Interviewer: The target is an HNH endonuclease, with this sequence: MTDALFEIPDSERVPAAPAEQLTRGQRRQRLVDARIAASTHPLGYLPLHPQAAHGRDGDGLRCGSCRWRVTIRHHDRTYPKCHYPDHLGRHPRDTACESSDVRAWWPACHDHEEDPT

The starting binder is a nanobody: EVQLVESGGGLVQPGGSLRLSCAASGFAFRFFAMSWVRQAPGKGLEWIGRIYVYGFTNYNPSLESLVTISRDNSKNTLYLQMNSLRAEDTATYYCARDLDGDWHGGQLELDYWGQGTTVTVSS

Modelled complex:
């Protein structure tokens, strides 16, 4: 059983499942990876900070050090959002949908500001 | 060269306690959520819990009263404290880098795993 986690059995050498069989979370992660590979912030449209990290393993600025990333808790769920304000103090990047969640490890966008504390 | 190295496993008597450690290197540990997972002999993987970058934790409800996850970002180290151990807690324990997927939906996104440390609970 433990060996199955670290080896590829012959039955798993069949062609990969079509993309439409991916779960919502798997599709989201592939989009995130594709955007990072294209030097775009995972939320889309946002330019990366000039000193943003280059993916999962590289050094550089990440959303987890940004003063605008807030974590909303409700019971046992965490809803990390970007609260970078518009000119009226509204938070247009927080759409209340899962697609607006911002992970701490994501490369920083151009609006990144270090938390002063 | 991401590395996760678990330690602290061993033989413990029923009712005992253990603290496992996971030393991380090769990535910016402080920006990643981390998870603990275990696998008992002959069984599937069982998620224990997650700790976020700011220290908030989520646990498998069936294990919540028995475990505590903590982290020390200055030492790049993740910890698992286990108390009141029973024979059923005999397993290999893994730490994993957590991309912060939706664990409520069963979509754990653990992209790097340690080799594991074995805990045996026996008289």
């Amino acid at each position: 059983m433990t060996d199955a986690l670290f080896e590829i059995p012959d039955s798993e050498r069949v062609p990969a499942a079509p993309a439409e069989q991916l779960t919502r979370g798997q599709r989201r992660q592939r989009l995130v990876d594709a955007r990072i590979a294209a030097s775009t912030h995972p939320l889309g449209y946002l330019p990366l900070h000039p000193q943003a990290a280059h993916g999962r393993d590289g050094d550089g600025l990440r959303c987890g050090s940004c003063r605008w990333r807030v974590t909303i808790r409700h019971h046992d769920r965490t809803y990390p959002k970007c609260h970078y304000p518009d000119h009226l103090g509204r938070h247009p990047r927080d759409t209340a949908c899962e697609s607006s969640d911002v992970r701490a490890w994501w490369p920083a966008c151009h609006d990144h500001e270090e938390d002063p504390t | 060269e991401v590395q996760l190295v678990e330690s602290g496993g061993g033989l413990v008597q029923p009712g005992g306690s253990l603290r496992l450690s996971c030393a991380a290197s090769g990535f910016a540990f402080r920006f990643f959520a981390m998870s603990w997972v275990r696998q008992a002999p002959g069984k599937g993987l069982e998620w224990i819990g997650r700790i976020y970058v700011y220290g908030f934790t989520n646990y498998n409800p069936s294990l919540e009263s028995l475990v505590t996850i903590s982290r020390d970002n200055s030492k790049n180290t993740l910890y698992l404290q286990m108390n009141s151990l029973r024979a059923e807690d005999t397993a290999t324990y893994y730490c994993a880098r957590d991309l912060d997927g939706d664990w409520h939906g069963g979509q754990l996104e653990l992209d790097y795993w340690g080799q594991g440390t074995t805990v045996t609970v026996s008289s």

How does it sit on the target?

Designer: Numbering each chain sequentially, rather than by an antibody scheme, the binder's Phe31 and Phe32 in CDR1 and Leu99 in CDR3 gather around target Trp105. CDR2 lies against target Thr71, Arg73 and Thr78, while CDR3 aspartates pair with target Arg56 and Arg103. All structures and binding outcomes here are computed predictions, not measurements.

Interviewer: If we put glutamate in place of the binder's Asp100, do we lose affinity?

Designer: No, we gain predicted affinity, and the mutation is carried forward. The pose shifts, and this CDR3 residue trades its salt bridge with target Arg103 for one with Arg69, adding a hydrogen bond to the Ala104 backbone. The longer side chain probably supplies the reach.

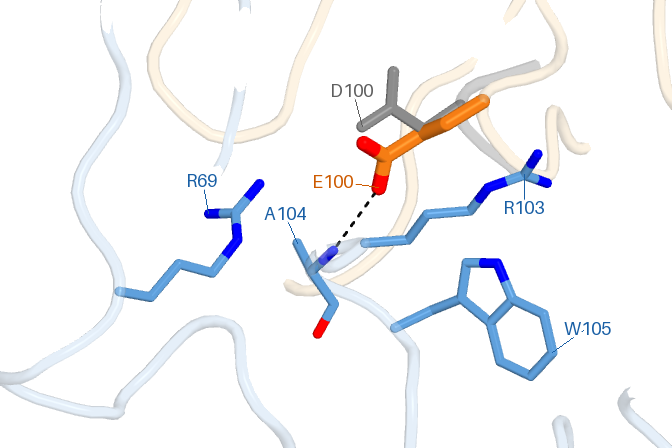
Glutamate (orange) in place of Asp100 (gray), with target Arg69, Arg103 and Ala104 in blue. Each close-up shows one of several predicted models, with close polar atoms joined by dashes; the description keeps to bonds found in a majority of the models.

Interviewer: Assume leucine in place of Asp102, also in CDR3. Is binding predicted to drop?

Designer: Yes, it is predicted to drop. Leucine meets target Arg24, Arg28 and Glu98 in a shifted pose, but aspartate's salt bridge with Arg77 disappears. Such charged surroundings seem poorly suited to a hydrocarbon.

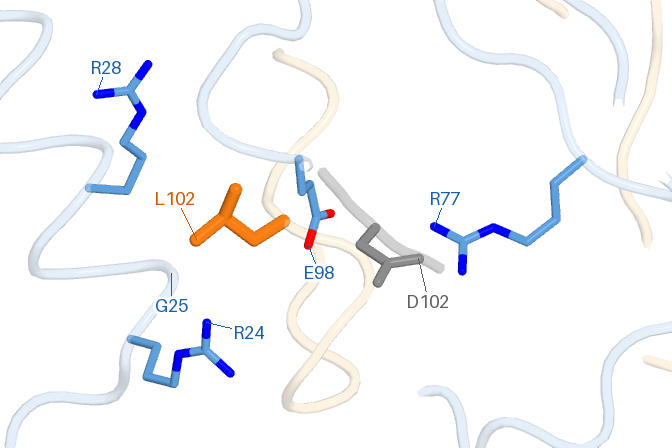
Leucine in place of Asp102, with target Arg24, Arg28, Arg77 and Glu98.

Interviewer: Relative to the best design so far, would histidine in place of Phe56 raise or lower binding?

Designer: Neither; predicted binding is about level, so phenylalanine stays. This CDR2 ring loses touch with target Asp76 and Thr78 but still rests against Arg73, suggesting the lost contacts matter little.

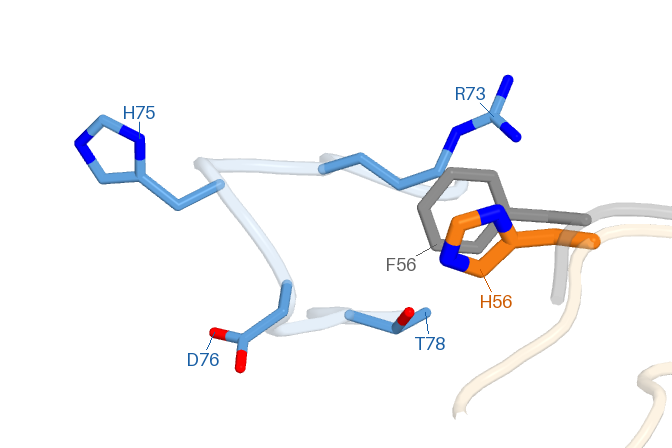
Histidine in place of Phe56, with target Arg73, Asp76 and Thr78.

Interviewer: Would aspartate in place of Tyr54 be worth keeping?

Designer: Yes, predicted binding improves, making this the best design so far. Tyrosine in CDR2 lies against target Thr71 and Arg73, whereas aspartate forms a salt bridge with Arg73. Matching that charge is plausibly worth more than covering it.

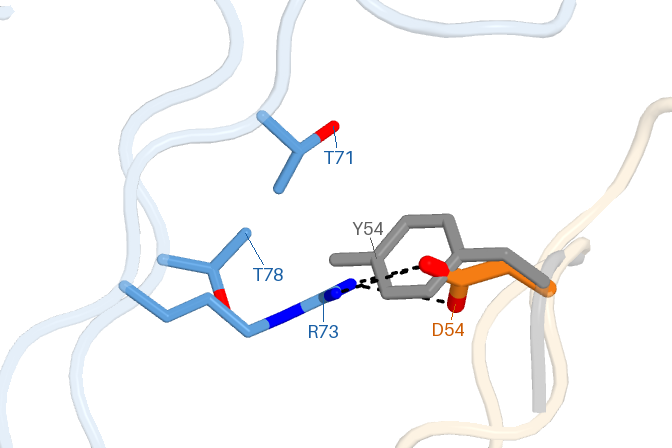
Aspartate in place of Tyr54, with target Thr71 and Arg73.

Interviewer: With phenylalanine in place of nearby Tyr52, do we lose affinity?

Designer: No, predicted affinity holds, though without a gain tyrosine stays. Either ring contacts target Thr78, so the hydroxyl appears dispensable.

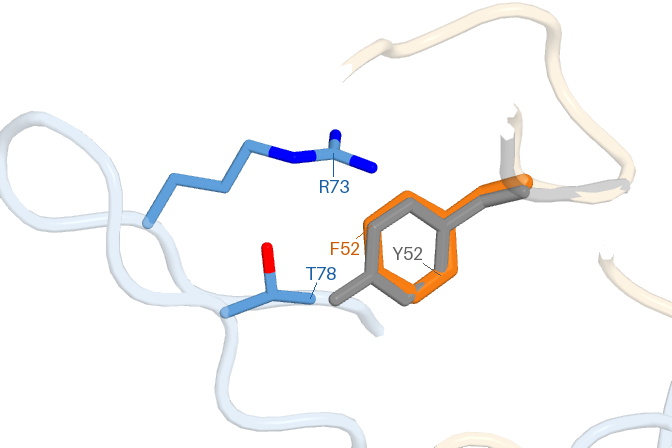
Phenylalanine in place of Tyr52, with target Arg73 and Thr78.

Interviewer: Assume methionine in place of Phe31 and tyrosine in place of Asp54. Is binding predicted to drop?

Designer: Yes, the prediction falls. Methionine preserves the contacts with target Arg62, Gly64, Ser65 and Trp105. The pose shifts, and tyrosine hydrogen-bonds to the target's Gly64 backbone instead of pairing with Arg73. Losing that salt bridge is a plausible cause, but methionine may contribute.

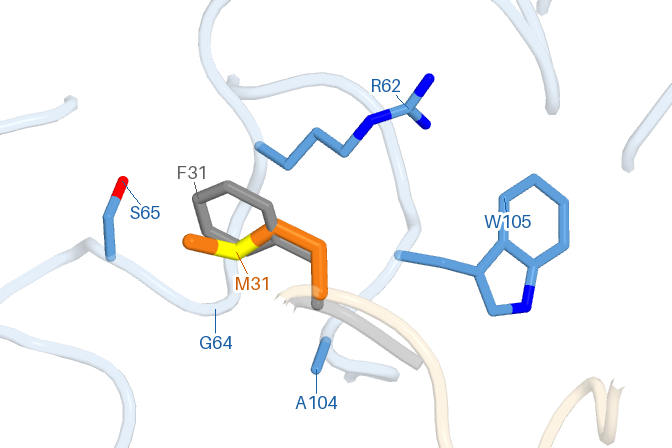
Methionine in place of Phe31, with target Arg62, Gly64, Ser65 and Trp105.

Interviewer: Would serine in place of Ala28, with tryptophan in place of Tyr52, be expected to raise or lower binding?

Designer: Raise it, the predictions say, and both are carried forward. Serine in CDR1 just grazes target Gly58 and Asp59, and tryptophan keeps the Thr78 contact. Binder Val2 and Glu109 also gain contacts with target Asp57 and Gly25, respectively. Neither mutation can be credited alone.

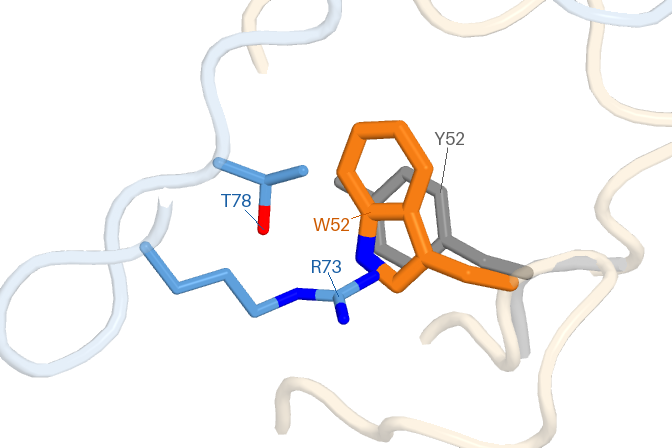
Tryptophan in place of Tyr52, with target Arg73 and Thr78.

Interviewer: Would glutamine in place of Glu100 be worth keeping?

Designer: No, predicted binding declines sharply. The pose shifts, and the bonds to target Arg69 and Ala104 give way to a hydrogen bond from this residue's backbone to Arg103. Glutamine is similar in size but neutral, which suggests the charge matters.

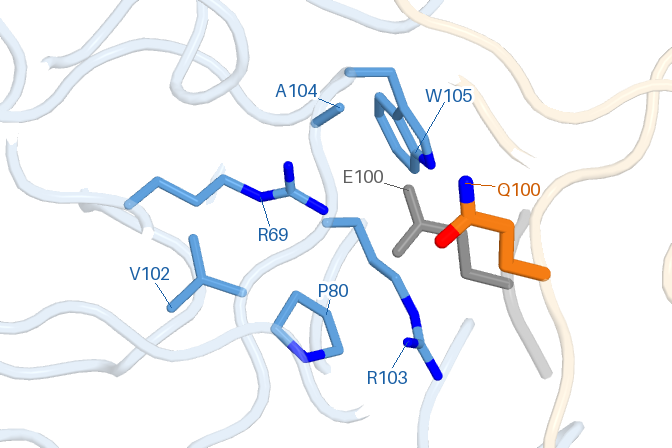
Glutamine in place of Glu100, with target Arg69, Arg103 and Ala104.

Interviewer: With glycine in place of Ser28 and leucine in place of Phe56, do we lose affinity?

Designer: Yes, predicted affinity falls. Glycine makes no consistent contact, while leucine lies against target Thr71 and Arg73. Binder Asp54 loses its salt bridge with that arginine, which may explain the decline, though either mutation could be responsible.

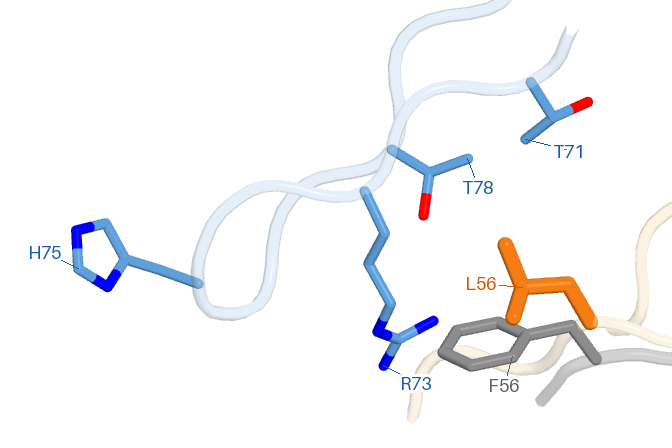
Leucine in place of Phe56, with target Thr71 and Arg73.

Interviewer: Assume aspartate in place of His104, in CDR3. Is binding predicted to drop?

Designer: No, it is predicted to stay level, and histidine remains. Aspartate gives up a hydrogen bond to target Asp76 for a salt bridge with Arg77, apparently an even exchange.

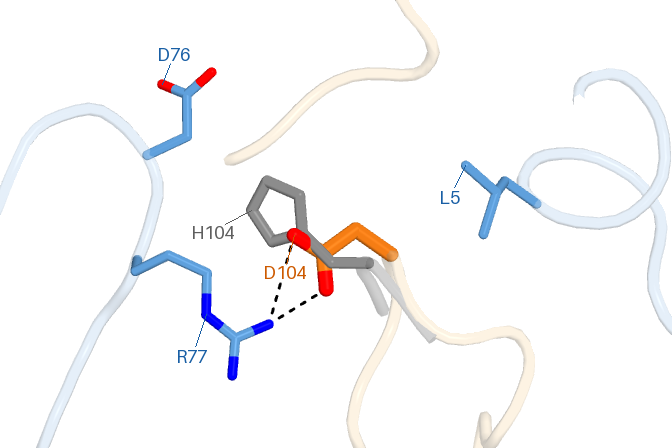
Aspartate in place of His104, with target Asp76 and Arg77.

Interviewer: Against the best design so far, would aspartate in place of Glu100 raise or lower binding?

Designer: It is expected to lower it. Aspartate still touches target Arg103 but loses the bonds to Arg69 and Ala104. Charge without sufficient length seems inadequate here.

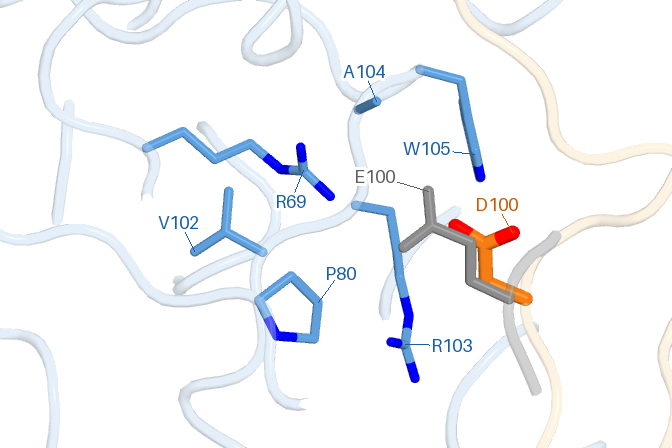
Aspartate in place of Glu100, with target Arg69, Arg103 and Ala104.

Interviewer: Would aspartate in place of Leu99 be worth adopting?

Designer: No, modelled binding declines steeply. Leucine nestles against target Gln29, Arg56 and Trp105. Aspartate gains a hydrogen bond to Gln29 and a salt bridge with Arg56, but loses the backbone hydrogen bond to Trp105. Burying a charge beside that tryptophan probably costs more than the new bonds repay.

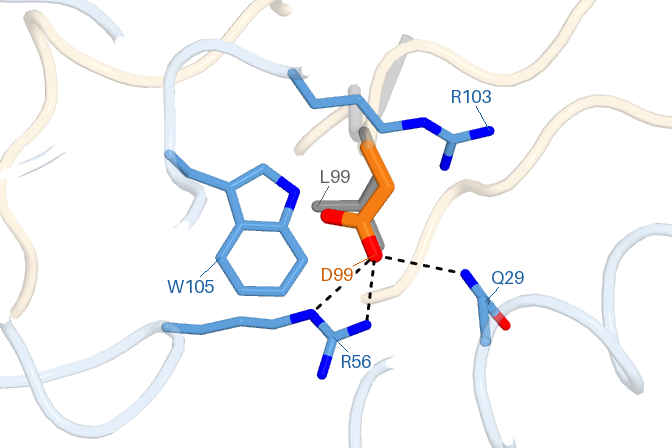
Aspartate in place of Leu99, with target Gln29, Arg56 and Trp105.

Interviewer: If we put isoleucine in place of Leu110, do we lose affinity?

Designer: No, computed affinity is about the same, and leucine stays. Both only brush target Ile8 and Glu12, so this CDR3 position seems peripheral.

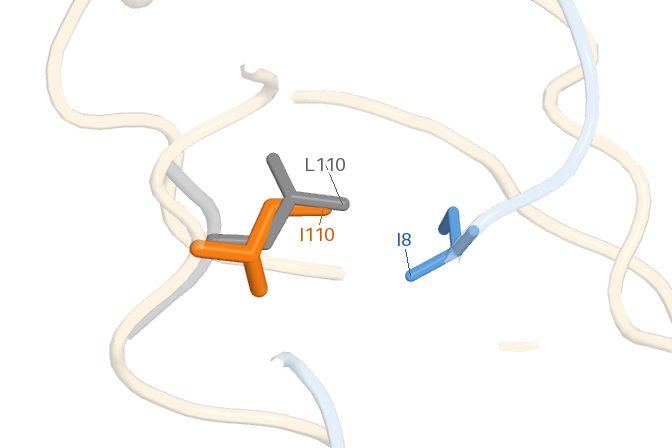
Isoleucine in place of Leu110, with target Ile8.

Interviewer: Assume serine in place of Phe31. Is binding predicted to drop?

Designer: Yes, a large drop is predicted. Phenylalanine covers target Arg62, Gly64 and Ser65, and its backbone hydrogen-bonds to that of Trp105. Serine retains only the Arg62 contact, suggesting that bulk helps seat CDR1.

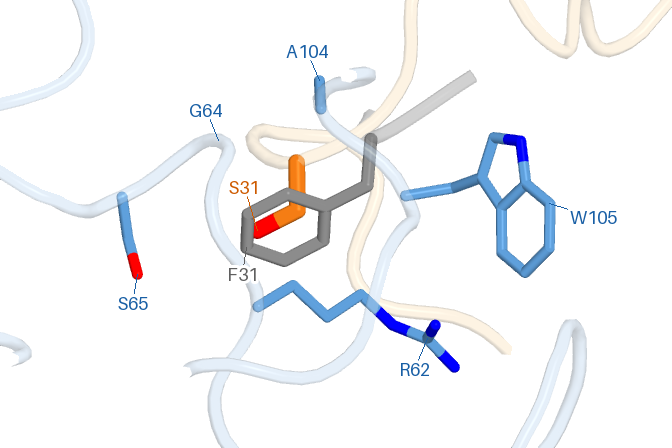
Serine in place of Phe31, with target Arg62, Gly64, Ser65 and Trp105.

Interviewer: Would asparagine in place of Phe31, with glutamine in place of His104, raise or lower binding?

Designer: Lower it, by prediction. Asparagine keeps contact with target Arg62, Gly64 and Trp105 and hydrogen-bonds to the Ser65 backbone. Glutamine stays against target Arg77 but loses Asp76. The missing phenyl ring may be the cause, although this design cannot separate the mutations.

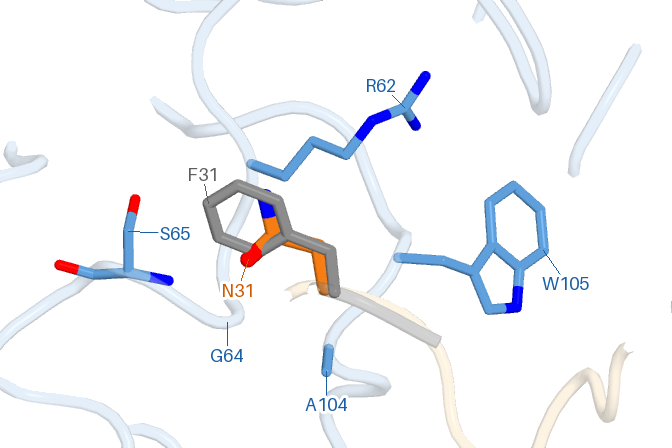
Asparagine in place of Phe31, with target Arg62, Gly64, Ser65 and Trp105.

Interviewer: Would arginine in place of His104, with valine in place of Leu108, be worth keeping?

Designer: Not especially; predicted binding barely changes, so neither CDR3 mutation is kept. Arginine replaces the hydrogen bond to target Asp76 with a salt bridge, but sits near the positive Arg77. Valine only skims target Ile8, which leucine contacts more fully. Gains and losses may cancel.

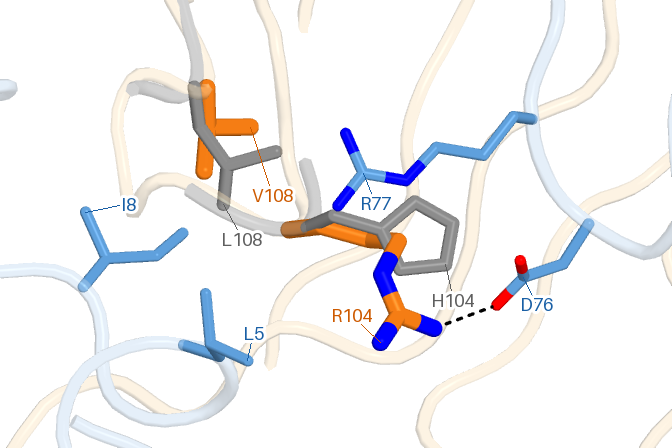
Arginine in place of His104 and valine in place of Leu108, with target Ile8, Asp76 and Arg77.

Interviewer: Which design ranks highest overall?

Designer: The one carrying Ser28, Trp52, Asp54 and Glu100. Its interface is modelled with confidence, and its predicted binding is far better than the starting design's. Its sequence is: EVQLVESGGGLVQPGGSLRLSCAASGFSFRFFAMSWVRQAPGKGLEWIGRIWVDGFTNYNPSLESLVTISRDNSKNTLYLQMNSLRAEDTATYYCARDLEGDWHGGQLELDYWGQGTTVTVSS

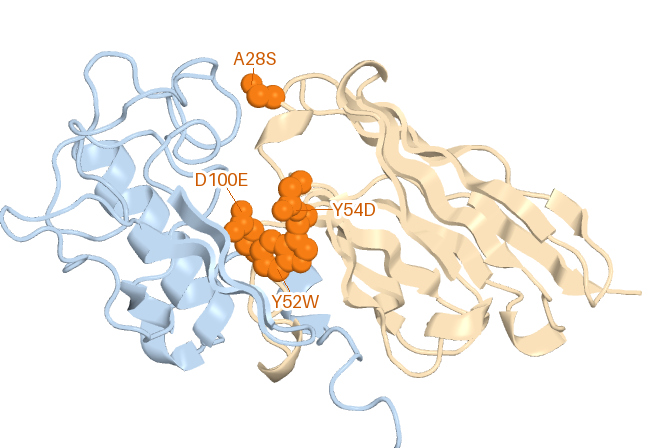
The whole complex, with the target pale blue, the binder pale orange and side chains that differ from the start as orange spheres.

Interviewer: What does this target want from a binder?

Designer: The predictions favor hydrophobic side chains near target Trp105, namely binder Phe31 and Leu99, together with well-placed acids: Glu100 for target Arg69, Asp54 for target Arg73, and aspartate over leucine at binder position 102. Ser28 and Trp52 are favored as a pair. Framework contacts with target Phe6 and Ile8 extend the interface, though their contribution is untested, and binder positions 104 and 110 tolerate some change.

For predicted binding, avoid a small polar residue at binder position 31, an acid at 99, and a shorter or neutral side chain at 100. Although this surface is rich in arginine, an added salt bridge does not guarantee a better prediction.